A methionine on an exposed strand stood out at this site on the target, an endospore appendages core domain-containing protein. A 72-residue minibinder surrounded it with side chains, pairing its own second strand with that target strand and laying a helix alongside. All structures and effects described here were predictions from a structural model, plausible but never verified by experiment.

Target sequence: MACNCSVTALTCCPDESNNFVQDKVCNPWSSSEASTFTVYGNNINQNIVGTGYLTYDVGPGVSPANAITVNVLDSGGGIIQTFTVTEGMSVAFTFRRFDVIQIVTPATPVGTYQGEFCITTRYVMS

Starting binder, the first baseline: GKRRVKLYMYDEDEPFYNYNSIEYEFADELLDEFIDILKSIEKNLGVDLSDFIEKLKESDGKEYTYHFKKKN

Structure prediction before any mutation:
């Protein structure tokens, strides 16, 4: 049988194990200081697949000086993906085998950086 | 209008379906900022995106996809 499942379509590829777990996290993010802070941390000692989006809605000053950086880290703290987002952009993503997603805000311009972050993660628990 | 640009990242050692992907959505007024992001990607990955950048400059809100090959 050919089955074309997405991460979110569990019912189209039934698995005999029945131990598949899906978590969803949606929260606004904000920072008023130059910082690196975590928007997602993997609490499960398993490889995960994550799909979601990040928006950068409002920042101080003008683009592109107010751009933020997003880092996706593995269990050892290594960067497996990094990308830049400027104010007004939205980013939908799919990442695998990660533990941490961070936002890095620049030291200047000073002020409040904010947006939204949502992720749905999938993993097998047994 | 708005633009949507999808970037696929893969490793030669991974099955094709194991891509990481990033899809940007932004207003046309932010095209120059997005091109600066692509130029940073050119430098970081050692790839030539000049043809892709020219296509983005010539269009008005189409969806675009680019496939990267991540270096080992």
């Amino acid at each position: 049988m050919a089955c074309n499942c997405s991460v979110t379509a569990l019912t189209c590829c039934p698995d005999e194990s029945n131990n598949f777990v899906q978590d969803k996290v949606c929260n606004p993010w904000s920072s008023s200081e130059a910082s690196t802070f975590t928007v997602y941390g993997n609490n499960i000692n398993q490889n995960i697949v994550g799909t979601g989006y990040l928006t950068y809605d409002v920042g101080p000053g003008v683009s592109p000086a107010n751009a933020i950086t997003v880092n996706v880290l593995d269990s050892g703290g290594g960067i497996i993906q990094t990308f830049t987002v400027t104010e007004g952009m939205s980013v939908a993503f799919t990442f695998r085998r990660f533990d941490v997603i961070q936002i890095v805000t620049p030291a200047t311009p000073v002020g409040t950086y904010q947006g939204e972050f949502c992720i749905t993660t999938r993993y097998v628990m047994s | 209008g708005k633009r949507r640009v999808k970037l696929y990242m893969y490793d030669e050692d991974e099955p094709f379906y194991n891509y990481n992907s990033i899809e940007y959505e932004f207003a046309d007024e932010l095209l120059d900022e997005f091109i600066d992001i692509l130029k940073s990607i050119e430098k970081n990955l050692g790839v030539d995106l000049s043809d892709f950048i020219e296509k983005l400059k010539e269009s008005d809100g189409k969806e675009y996809t680019y496939h990267f090959k991540k270096k080992n």

The first mutant changed E to D at position 33 in the binder's helix, where the glutamate had only grazed target S63, T86 and M89. Computed binding held steady. The shorter acid hydrogen-bonded to target S63, apparently to little benefit, and was not kept.

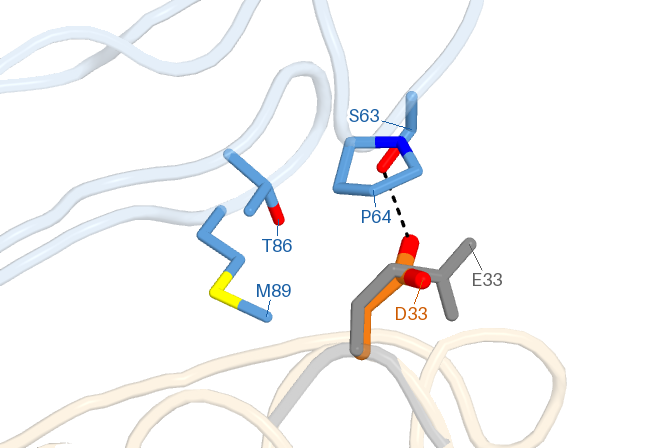
E to D at position 33, with the old side chain gray, the new one orange and target S63, P64, T86 and M89 blue. The close-ups each come from a single predicted structure, whose polar contacts are dashed; only those that persist from model to model count as bonds in the text.

The next mutant combined E to D at position 33 with N to D at position 18, a loop residue that had rested against target R96 and bonded to it through the backbone. It ranked about level with the baseline, which stayed. Binder D33 again bonded to target S63, while D18 kept little contact with target R96, suggesting that this loop contact was dispensable.

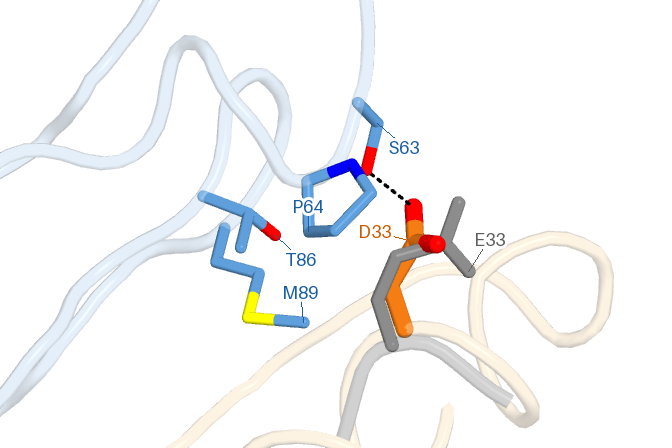
E to D at position 33, beside target S63, P64, T86 and M89.

Changing Y to D at position 17 replaced a loop tyrosine that had no lasting contact with the target. Predicted affinity was essentially unchanged. The aspartate found no partner either, which probably explained the indifference, and the change was dropped.

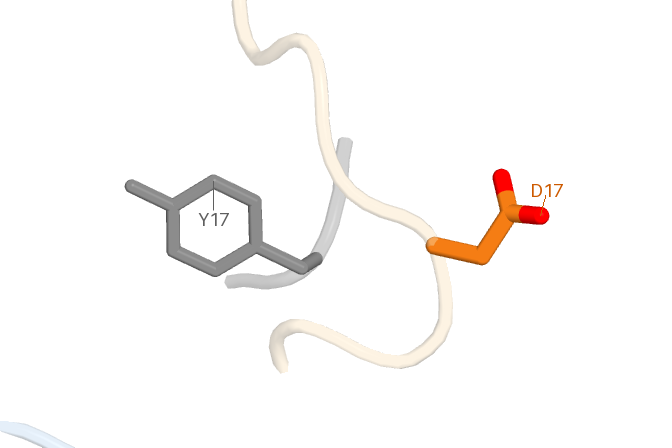
Y to D at position 17, with no target residue near enough to draw.

Then came L to Q at position 30 and S to E at position 40. The loop leucine had lain against target G88 and M89, while the helix serine had no regular partner. This mutant was expected to be a stronger binder and became the baseline. Binder Q30 still touched target M89 and hydrogen-bonded to the backbone of target E87. Binder E40 and E33 gained bonds to target T84 and T86 respectively, although binder F34 lost touch with the methionine. The new polar contacts likely outweighed that loss, but this comparison could not divide the credit.

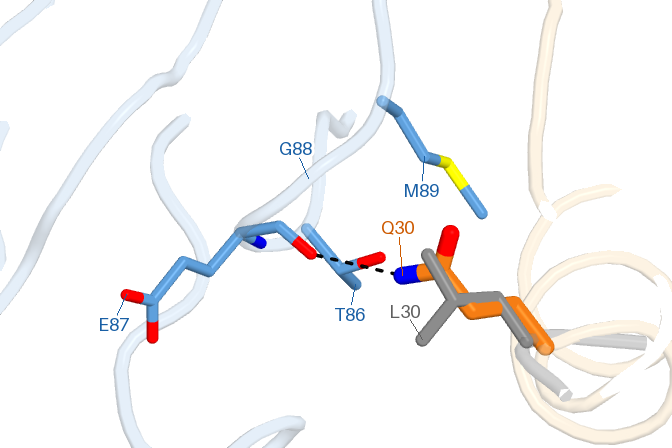
L to Q at position 30, beside target T86, E87, G88 and M89.

The fifth mutant changed I to L at position 22 and K to R at position 69. The isoleucine, on the pairing strand, had nestled among target F83, V91 and F95, whereas the lysine, on the third strand, had no stable target contact. Computed binding went up, and both changes were carried forward. Binder L22 met the same hydrophobic residues, R69 stayed unengaged, and binder S21 gained a hydrogen bond to the backbone of target T94. Leucine may have let the strand settle better, though its effect was not isolated.

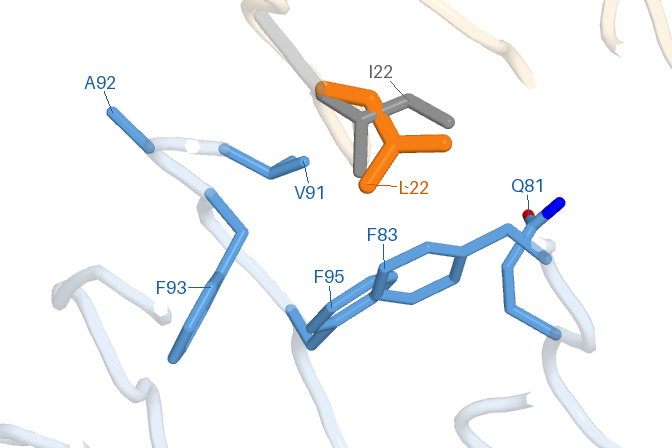
I to L at position 22, among target Q81, F83, V91, A92, F93 and F95.

Changing Q to L at position 30 removed a glutamine that had bonded to target T86 and the E87 backbone while touching M89. The reversal was predicted to diminish binding, so glutamine stayed. Leucine returned to target G88 and M89, and binder E33 lost its bond to target T86. This single change showed that position 30 mattered, probably because an amide could bond to the target loop where a hydrocarbon could not.

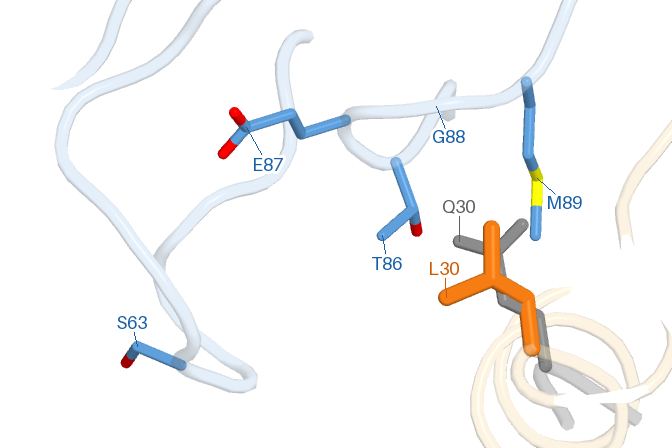
Q to L at position 30, beside target S63, T86, E87, G88 and M89.

Another mutant joined Q to L at position 30 with E to D at position 33. In the baseline, the glutamate had bonded to target S63 and T86 and leaned on P64. The pair ranked lower and was discarded. Leucine again lay against target G88 and M89, and aspartate bonded only to S63. Losing the glutamine could have been enough to explain the decline.

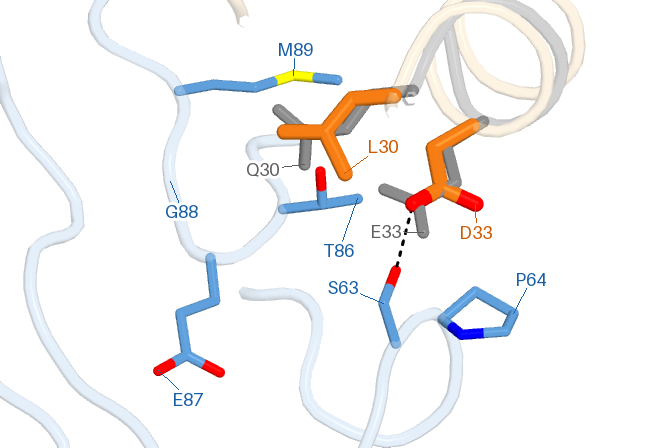
Q to L at position 30 and E to D at position 33, near target S63, P64 and T86 through M89.

Next were E to L at position 23 and N to R at position 44. The strand glutamate had paired backbone to backbone with target A92, and the helix asparagine had touched target T82. The changes were expected to reduce affinity and were not adopted. Both contacts survived, and leucine added side-chain contact with target A92, but binder S21 lost its extra bond to target T94. The strand may have shifted, with either change responsible.

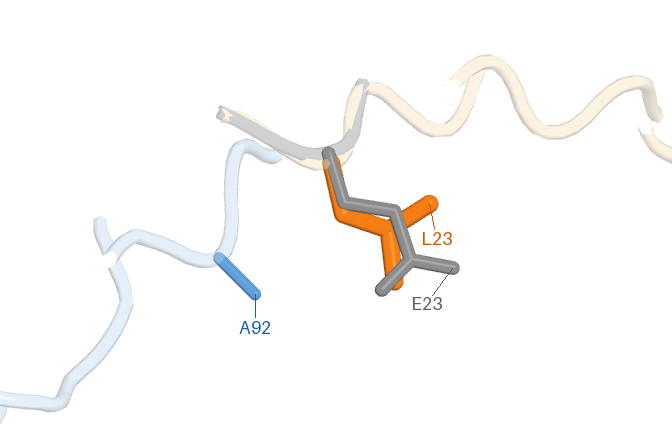
E to L at position 23, opposite target A92.

Q to H at position 30 and E to I at position 33 replaced the residues that had bonded to target S63, T86 and E87. Computed binding went down, leaving the baseline in place. Histidine touched target V62, while isoleucine met target V62, P64, T86 and M89. Binder M9, Y24 and I37 also lost contact with target Q81, M89 and T84 respectively. Nonpolar contact seemed a poor substitute for hydrogen bonds at these loops.

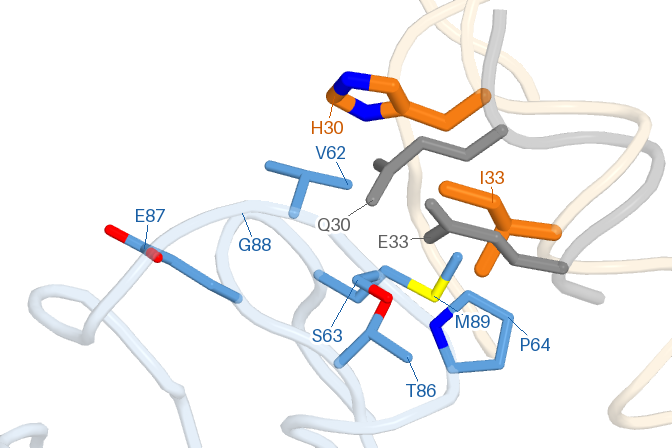
Q to H at position 30 and E to I at position 33, near target V62 through P64 and T86 through M89.

The tenth mutant changed E to M at position 23 and E to L at position 25, whose backbones had paired with target A92 and S90. It was expected to be a weaker binder and was set aside. The pairing persisted and methionine added contact with target A92, so the contacts did not explain the result.

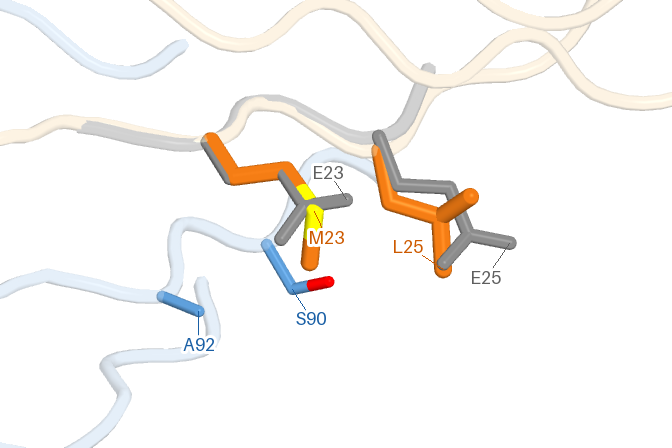
E to M at position 23 and E to L at position 25, opposite target S90 and A92.

On the same strand, L to N at position 22 accompanied Y to F at position 24. The leucine had sat among target F83, V91 and F95, and the tyrosine had touched target M89 and V91 while bonding to the T84 backbone. The mutant ranked lower and was not kept. Asparagine retained only target V91. Phenylalanine, lacking a hydroxyl, met target F83 and V91 without the hydrogen bond, and binder F34 regained target M89. Reduced hydrophobic burial, the missing bond or both were plausible causes.

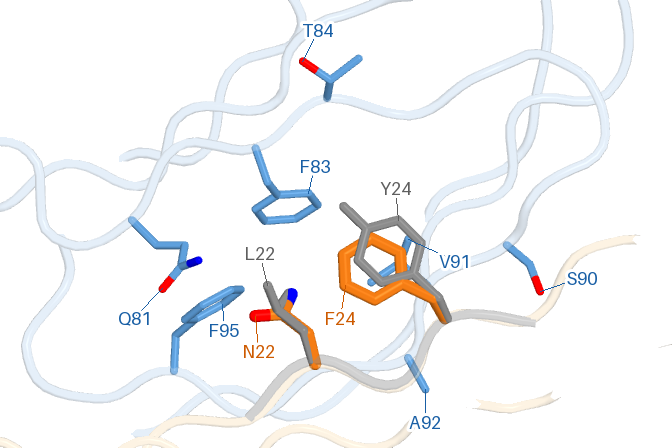
L to N at position 22 and Y to F at position 24, with target residues including F83, T84, V91 and F95.

Changing L to N at position 45 replaced a helix leucine that had merely brushed target Q81. This was predicted to boost binding, and the mutant became the baseline. Asparagine hydrogen-bonded to target Q81, although binder E33 and I37 slipped away from target P64 and T84. An amide apparently suited the polar glutamine better than leucine had.

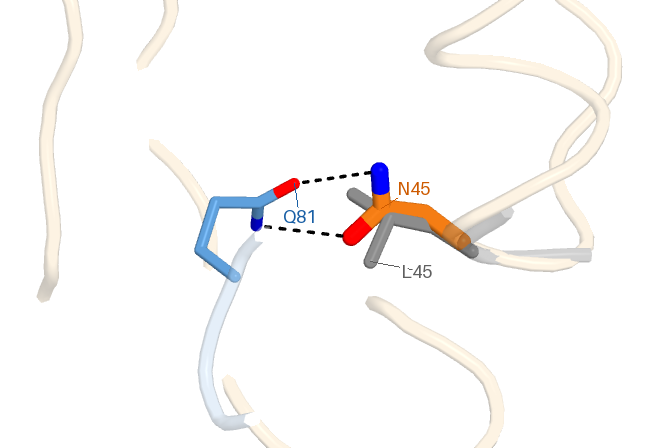
L to N at position 45, beside target Q81.

L to D at position 22 and E to K at position 23 altered neighbors that had, respectively, covered the target's F83, V91 and F95 patch and paired with target A92. Computed binding fell sharply, and the baseline stood. No reliable bound arrangement emerged, so new contacts could not be assigned. The cost of burying a charge in that patch was a likely cause, though the lysine may have contributed.

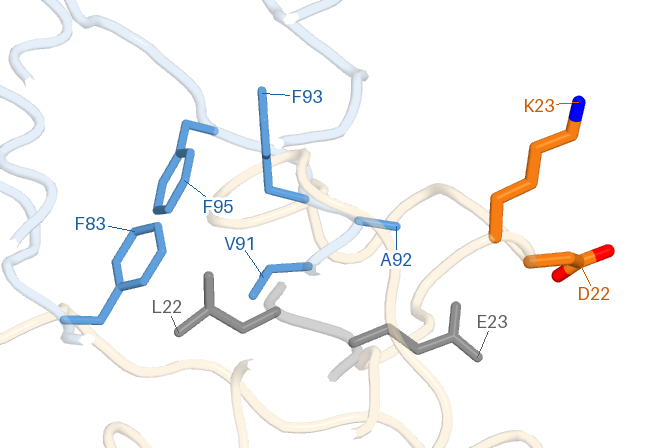
L to D at position 22 and E to K at position 23, overlaid on the baseline's pose near target F83, V91, A92, F93 and F95.

E to A at position 25 was then combined with E to D at position 33. The former glutamate had paired with target S90, and the latter had bonded to target S63 and T86. Expected affinity hardly moved, and neither change was retained. Alanine preserved the backbone pairing, and aspartate kept only target S63, suggesting that neither long side chain was essential.

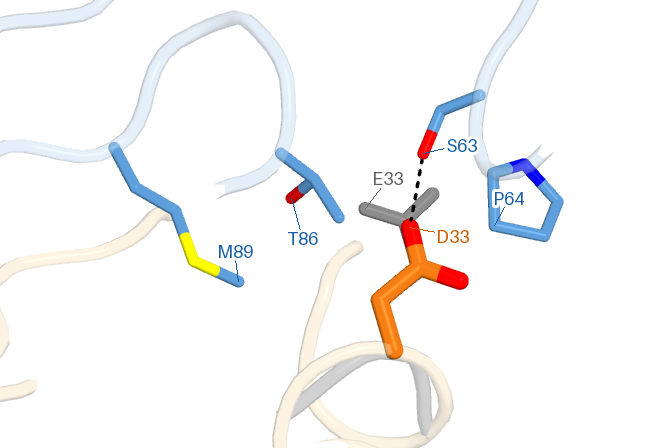
E to D at position 33, near target S63, P64, T86 and M89.

Another mutant changed E to D at position 14 and R to K at position 69. The loop glutamate had formed a salt bridge with target R97, while the arginine had no consistent partner. Together they were predicted to diminish binding and were rejected. The salt bridge survived, but binder N45 lost its bond to target Q81, as binder E33 and I37 regained target P64 and T84. That lost bond may have mattered, but the contacts at the changed positions offered no explanation.

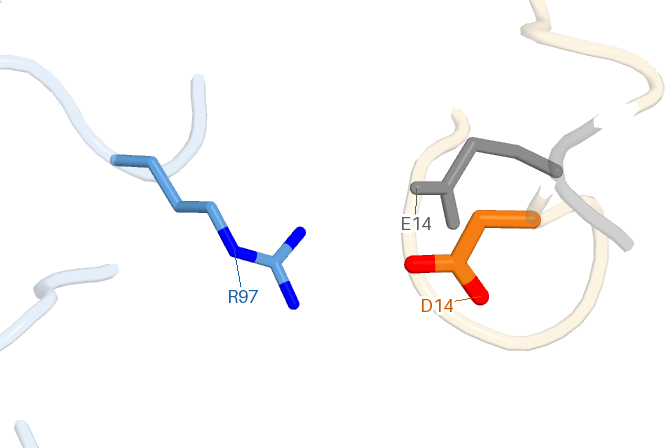
E to D at position 14, beside target R97.

N to H at position 20 came with E to Q at position 33. The strand asparagine had touched target F95 and bonded to the R96 backbone, and the glutamate had bonded to target S63 and T86. The mutant ranked alongside the baseline and did not replace it. Histidine lay against target F95 and R96, glutamine bonded to target S63 and touched T86, and binder Y17 gained a backbone hydrogen bond to target R96. Gains and losses seemed to cancel.

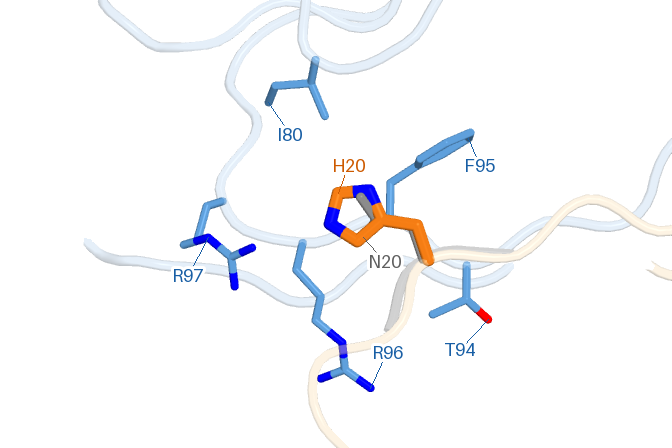
N to H at position 20, near target I80, T94, F95, R96 and R97.

The best design was the twelfth mutant, which carried L22, Q30, E40, N45 and R69. It ranked far higher than the start, and its interface was predicted with confidence.

Final binder: GKRRVKLYMYDEDEPFYNYNSLEYEFADEQLDEFIDILKEIEKNNGVDLSDFIEKLKESDGKEYTYHFRKKN

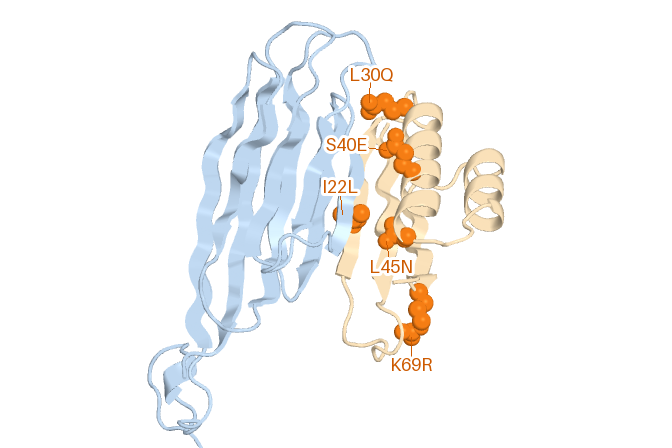
The final complex, with the target pale blue, the binder pale orange and the side chains that differed from the start as orange spheres.

Overall, the predictions favored a binder strand whose backbone at positions 21, 23 and 25 paired with target T94, A92 and S90. They favored a hydrophobic residue such as leucine at position 22, facing target F83, V91 and F95, and the best design covered target M89 with binder Y24, F26 and I37. Around that core, they preferred hydrogen-bonding side chains, most clearly glutamine at position 30 for the target's E87 backbone and asparagine at position 45 for target Q81. Glutamate at position 40 reached target T84 but was never tested alone, and position 33 tolerated E, D or Q near target S63.

The predictions argued against leucine at positions 30 and 45. On the less certain evidence of paired changes, they also disfavored polar or charged residues at position 22, losing the hydroxyl at position 24, and bulky hydrophobic residues at positions 23, 25 and 33.